# Side-chain swaps in a minibinder against a LytTr domain protein

The target was a LytTr DNA-binding domain-containing protein from Flavisolibacter.

Target sequence: MEALTTMKKKKTRLVVRKGNENIALKVEDIAFIYRDNTIIVAVDKEEKKYLCDRNLSALEEELDESMFFRANRKYLVNIQYIRGFKSFEKVKLEVSLLIPTCNHSIIISQETAPLFKKWINEE

Starting binder: SEEERRRREREEELSRAIAEIADRYKPGSESSEDDFFDRLSAFVRRRIPGAEENIRRAFEEAYRRASPRERERLREIYEDVMAQARRYLGQQ

Predicted starting complex, target first:
């Protein structure tokens, strides 16, 4: 009973906006989602940007946790687009993606690093 | 007992660490707000015992000291952190 009440269907599409158009974007095509002040932006595998109506915490709950990781307050990253990570300022991690990330620095805190390492070594 | 002593020491260390993070919070500074979220939410996501209660106390202390304008930003960050708590610790 409790296991069934905690299971949710995986979201396969996310409705986003580009201009005045609503687009049902495949979640597998989203490389990362970021916060810029009050605006939430999804970036797809072709580096196109879309506006999201939900904040990152809501998106994190709706998206498959095996596919997306909350790197920090500003970034939600898709495992399928992570190239790797390296030490940053000794205790932090810097994530690199398979697509260009001009003007984006995805840093994982010392406190979150163990979660990220465990998550990326799982499926 | 020694087990109880070690447990109390870990709880005190957690409380102190969270309080230090909250003391560094500077309203209006985006980097400070990001750091506040990133570090505190990790304790909840790691399911460290007592994290949610200590975080709540730290926010209450910061909220009490904050100006009316600063309280709005603090509430937004607090709700974002507590959304992590609900997801990783269950809704209770």
């Amino acid at each position: 009973m409790e296991a069934l009440t905690t299971m949710k269907k995986k979201k396969t599409r996310l409705v986003v906006r580009k201009g005045n158009e609503n687009i049902a974007l495949k979640v597998e095509d989203i490389a990362f989602i970021y916060r810029d002040n009050t605006i939430i932006v999804a970036v797809d595998k072709e580096e196109k940007k879309y506006l999201c109506d939900r904040n990152l915490s809501a998106l994190e709950e709706e998206l498959d946790e095996s596919m997306f990781f909350r790197a920090n307050r500003k970034y939600l990253v898709n495992i399928q687009y992570i190239r790797g990570f390296k030490s940053f300022e000794k205790v932090k991690l810097e994530v690199s993606l398979l697509i260009p990330t001009c003007n984006h620095s995805i840093i994982i805190s010392q406190e979150t690093a163990p979660l990220f390492k465990k998550w990326i070594n799982e499926e | 007992s020694e087990e109880e002593r070690r447990r109390r020491e870990r709880e005190e260390e957690l409380s102190r660490a969270i309080a230090e993070i909250a003391d560094r919070y500077k309203p209006g500074s985006e980097s400070s707000e990001d750091d506040f979220f990133d570090r505190l939410s990790a304790f909840v996501r790691r399911r460290i015992p007592g994290a949610e209660e200590n975080i709540r106390r730290a926010f209450e202390e910061a909220y009490r000291r904050a100006s009316p304008r600063e309280r709005e930003r603090l509430r937004e960050i607090y709700e974002d952190v507590m959304a992590q708590a609900r997801r990783y610790l269950g809704q209770q």

Every structure and outcome here was a computed prediction, not a laboratory measurement.

## F37Y and Q91R

As a result of F37Y and Q91R, predicted affinity was gained, and this mutant became the incumbent. On binder helix 2, Y37 kept the phenylalanine's packing against target R70, N72 and R73 and added a hydrogen bond to R70. R91, in a loop, made no lasting contact. Tyrosine was thus the likelier contributor, though it was not tested alone.

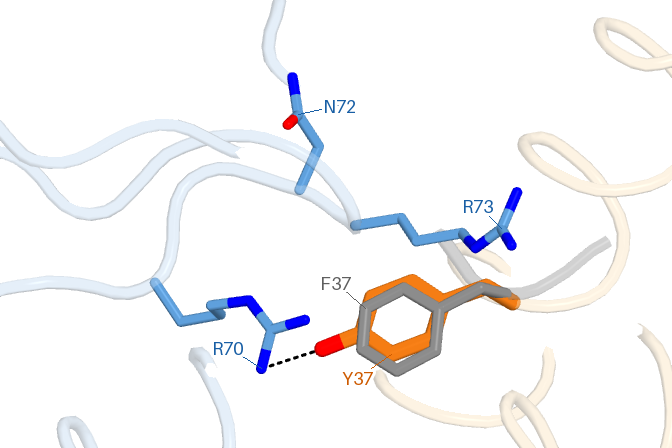
F37Y beside target R70, N72 and R73, with the old side chain gray, the new one orange and target residues blue. In every panel, a dashed line is a polar contact in that particular model; the text counts only contacts that most of the models share.

## E76Y and A83Q

The E76Y/A83Q mutant showed poorer predicted binding. Both helix 4 positions had only grazed the target. Now Y76 lay against target R35, while Q83 met S57 and hydrogen-bonded to target E61. However, binder Y37 lost its packing on R70, which may have outweighed these additions.

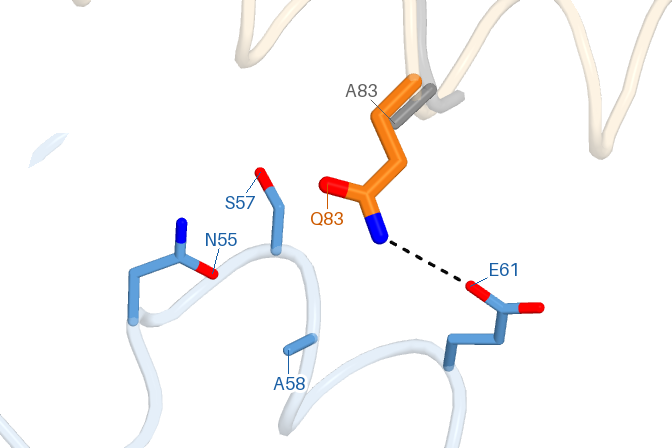
A83Q near target N55, S57, A58 and E61.

## E11W and Y37L

For E11W with Y37L, predicted binding was far lower. No reliable complex emerged. Binder E11, on helix 1, had made no regular contact, so suspicion fell on L37, which lacked the flat ring that had rested against target R70, N72 and R73.

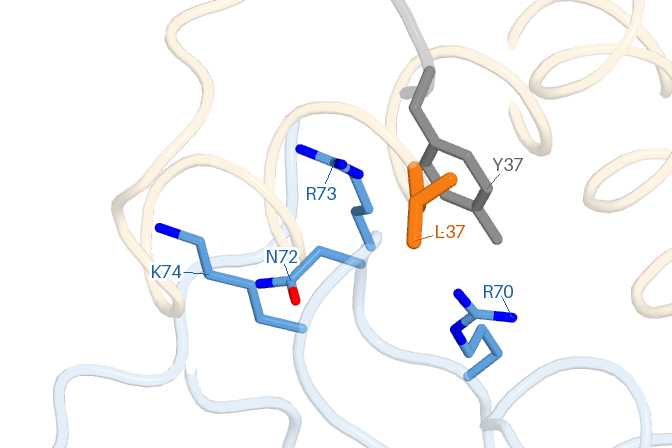
Y37L overlaid on the earlier pose, with target R70, N72, R73 and K74.

## E30Y, D34L and R46K

With the incumbent as the baseline, E30Y, D34L and R46K sharply lowered predicted affinity. The binder's placement became uncertain. Its E30 had formed a salt bridge with target K74, and its D34 with R73 and K74; neutral replacements could not pair with this basic loop. R46K kept its charge but shortened a side chain touching target L115.

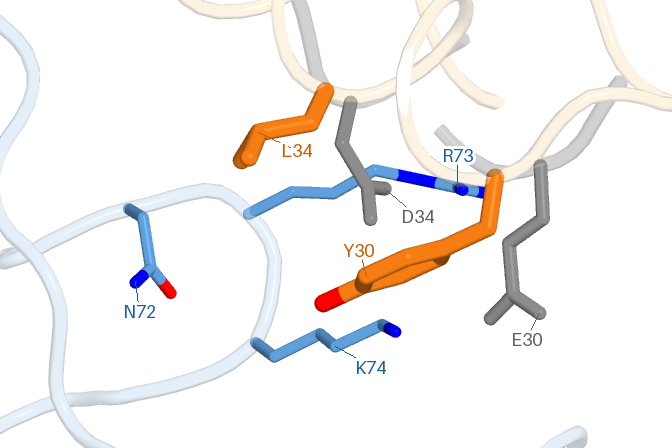
E30Y and D34L overlaid on the earlier pose, with target N72, R73 and K74.

## Y37D, R39N and E76Q

With Y37D, R39N and E76Q made, the binder was expected to bind much worse. No dependable pose was found. The swaps removed both the ring at 37 and the salt bridge from binder R39 to target E111, and either loss could have mattered. Binder E76 had merely brushed target R73.

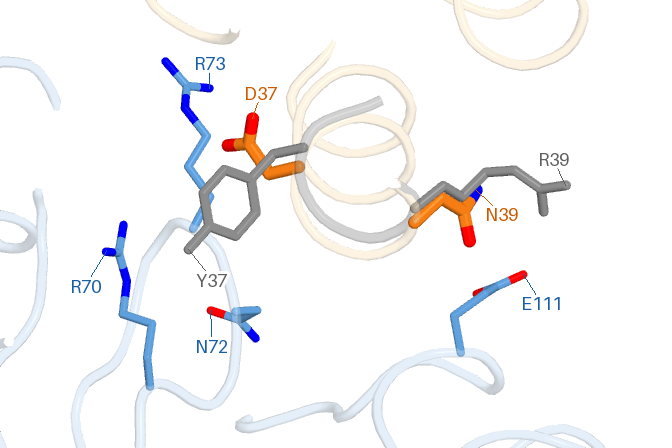
Y37D and R39N overlaid on the earlier pose, with target R70, N72, R73 and E111.

## R45G and D80R

As a result of R45G and D80R, much predicted affinity was lost. The model could not settle on a complex. Binder R45 had lain along target F69, R70 and L115 and hydrogen-bonded to the R70 backbone. Glycine offered none of this and tends to weaken helices, while D80R replaced a salt bridge to R70 with a like charge.

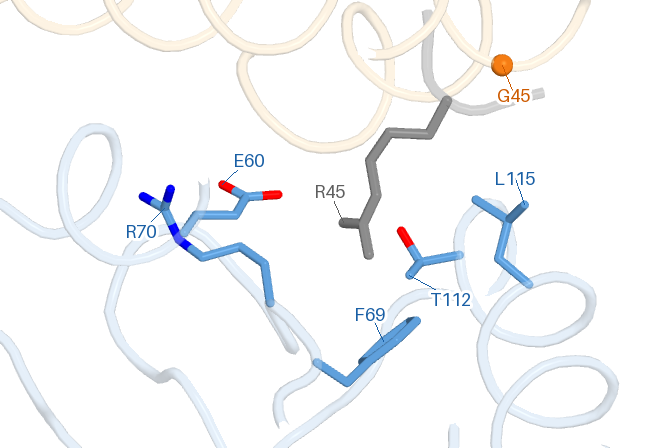
R45G overlaid on the earlier pose, with target E60, F69, R70, T112 and L115.

## R46F, A62I and E76Y

The R46F/A62I/E76Y mutant showed better predicted binding and became the incumbent. On helix 2, R46 had touched target L115, whereas F46 covered P114 as well, a nonpolar patch that plausibly suited a phenyl ring. Neither I62, on helix 3, nor Y76 held a steady contact in this model. The gain came even though binder Y37 lost its hydrogen bond to target R70.

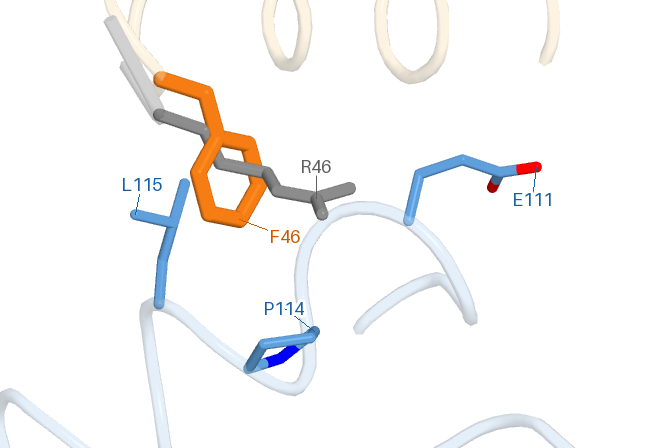
R46F beside target E111, P114 and L115.

## R39N, R87L and Y88F

For R39N, R87L and Y88F, predicted binding was much lower. The pose was unresolved. Binder R39 and R87 had formed salt bridges with target E111 and E60, respectively, and both charges were removed. Binder Y88, which had only skimmed E60, lost its hydroxyl. The effects could not be separated.

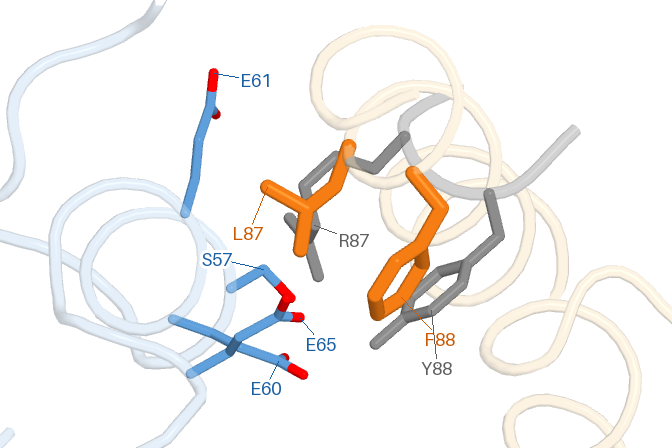
R87L and Y88F with target S57, E60, E61 and E65.

## E30D, Y37W and R45E

Against the incumbent, E30D, Y37W and R45E greatly lowered predicted affinity. No credible pose remained. The swaps shortened the acid reaching target K74, enlarged the ring against N72 and R73, and reversed the charge of the side chain that had hydrogen-bonded to the R70 backbone. Any of these might have spoiled the fit of helix 2.

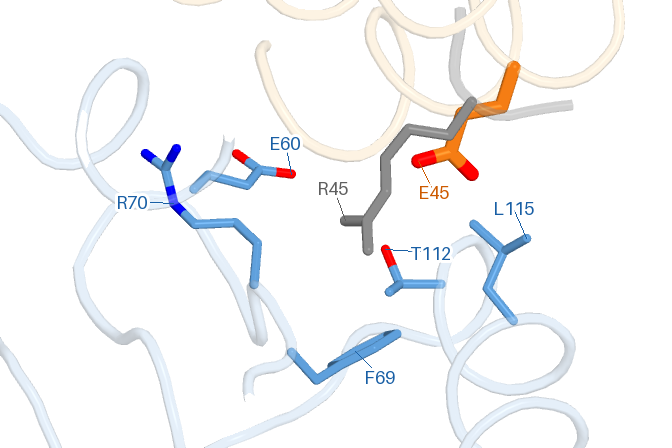
R45E overlaid on the earlier pose, with target E60, F69, R70, T112 and L115.

## F36L and R87T

Once F36L and R87T were made, the binder was expected to bind better, and the mutant became the incumbent. Position 36 had no stable target contact before or after. T87 gave up arginine's salt bridge to target E60 and scarcely reached target E61, but neighboring binder Y88 now packed against E60 and hydrogen-bonded to it. The smaller side chain may have made room for the tyrosine.

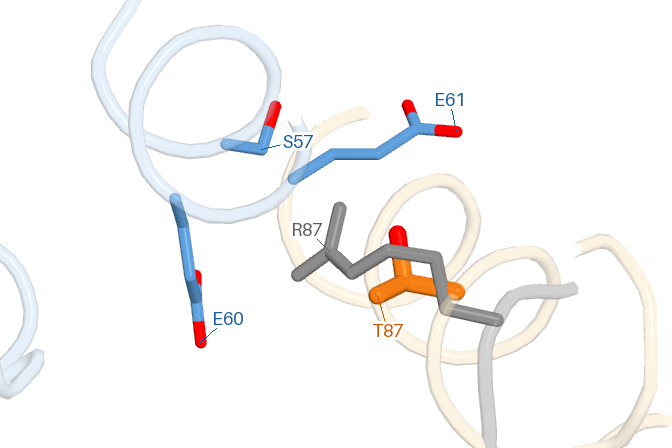
R87T beside target S57, E60 and E61.

## E33Y and R39Y

As a result of E33Y and R39Y, predicted affinity fell steeply. The binder had no well-defined placement. Its E33 had paired with target R73, and its R39 with target E111. Tyrosine could replace neither charge, suggesting that ion pairing mattered more than bulk at one or both positions.

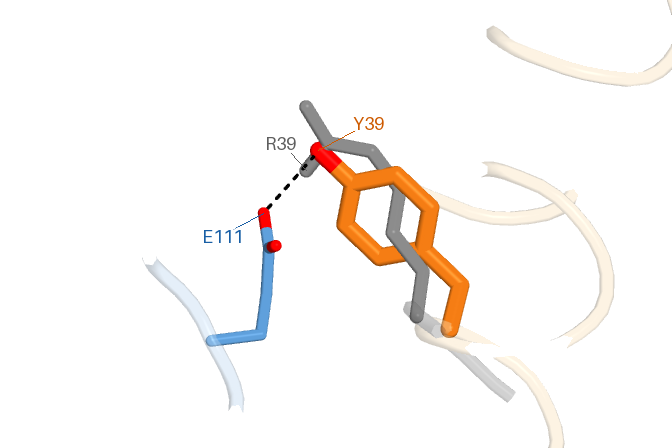
R39Y beside target E111.

## A19S, R24S and A83Q

The A19S/R24S/A83Q mutant showed essentially unchanged predicted binding, and the incumbent stayed. Positions 19 and 24, on helix 1, had no persistent target contact in either form. Q83 again touched target S57 and hydrogen-bonded to target E61, without evident benefit, perhaps because an exposed hydrogen bond only replaces one with water.

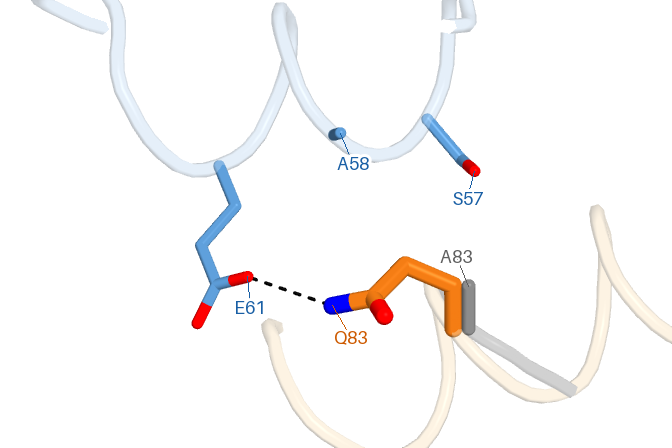
A83Q with target S57, A58 and E61.

## V81L and A83Q

For V81L with A83Q, predicted binding was far lower. Q83 touched target S57 without bonding to E61, and binder D38 shifted from target S109 toward N72 and R73. Binder Y37 even regained its hydrogen bond to R70, so the contacts did not readily explain the drop. Since A83Q had just been tolerated, L81, which made no steady target contact, may have disturbed the binder's own packing.

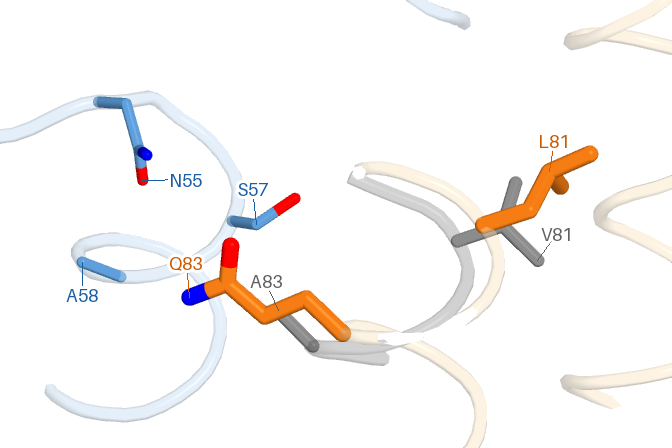
A83Q and V81L with target N55, S57 and A58.

## E30M and E33D

With the incumbent as the baseline, E30M and E33D strongly lowered predicted affinity. The binder's salt bridges from E30 to target K74 and from E33 to target R73 both vanished, and the new residues only grazed R73. Methionine lacked the charge, and aspartate apparently lacked the reach.

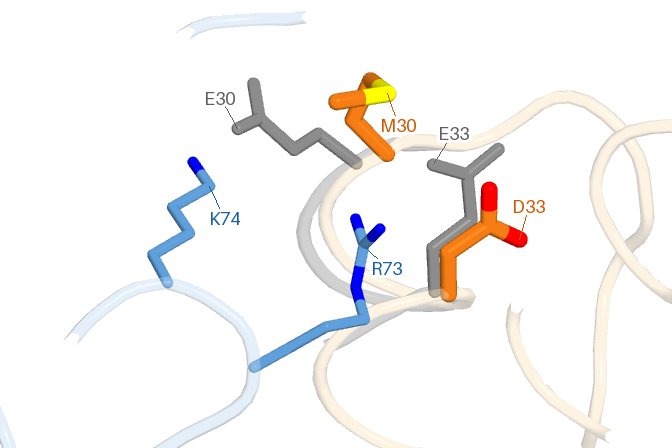
E30M and E33D beside target R73 and K74.

## Y37F and T87R

With Y37F and T87R restoring the starting residues, the binder was expected to bind much worse. F37 packed against the same target residues as tyrosine. R87 formed salt bridges with target E60 and E65, but binder Q84 lost its packing on E60 and Y88 its hydrogen bond to it. Arginine may have displaced better partners, although the missing hydroxyl at 37 could also have counted.

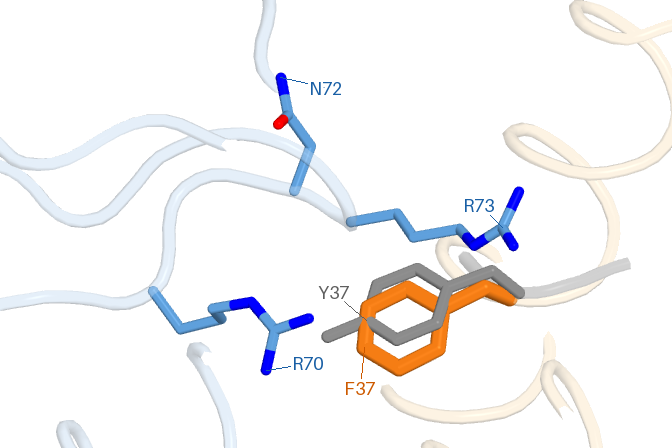
Y37F beside target R70, N72 and R73.

## E61R and A83Q

As a result of the binder swaps E61R and A83Q, predicted affinity was neither appreciably gained nor lost, and the incumbent stayed. Binder position 61, on helix 3, made no lasting contact with either charge. Q83 once more met target S57 and hydrogen-bonded to the target's E61, to no clear advantage.

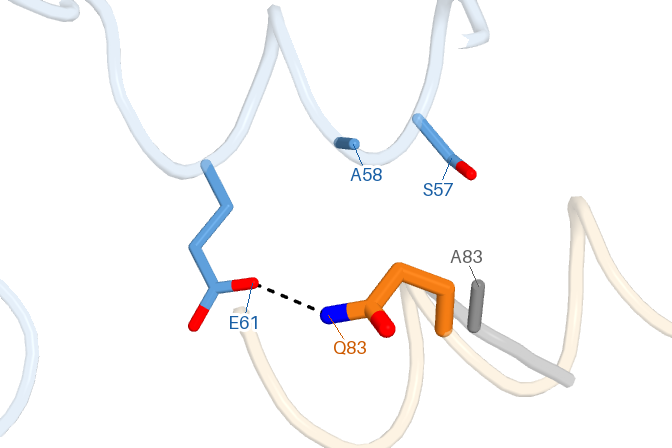
A83Q near target S57, A58 and E61.

## The final design

The best design carried F36L, F37Y, R46F, A62I, E76Y, R87T and Q91R. It was predicted to bind far better than the starting binder, with a confidently modelled interface in which Y76 did rest against target R35.

Final sequence: SEEERRRREREEELSRAIAEIADRYKPGSESSEDDLYDRLSAFVRFRIPGAEENIRRAFEEIYRRASPRERERLRYIYEDVMAQARTYLGRQ

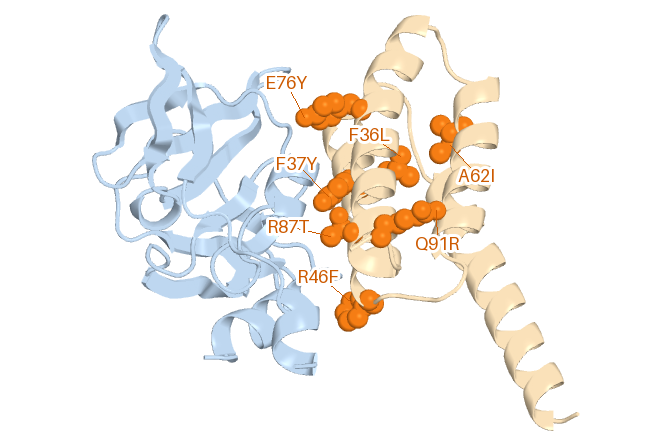
The final complex, with the target pale blue, the binder pale orange and side chains that differ from the start as orange spheres.

## What the predictions favored

Binder helices 2 and 4 carried the interface, though the grouped swaps left each position's role an inference. On helix 2, the predictions favored acids at 30, 33 and 34 facing target R73 and K74, with glutamate's length at 30 and 33. They favored tyrosine at 37 against target R70, N72 and R73, arginine at 39 for E111, arginine at 45 along F69, R70 and L115, and phenylalanine at 46 over P114 and L115.

On helix 4, they favored aspartate at 80 opposite target R70, and a small threonine at 87, with binder Q84 and Y88 hydrogen-bonding to target E60.

The changes to avoid were removing or reversing the charges at 30, 33, 34, 39, 45 and 80, replacing Y37, and enlarging V81. Added contacts alone were a poor guide: glutamine at 83 brought no predicted gain, and the design was expected to bind better without the salt bridge from 87.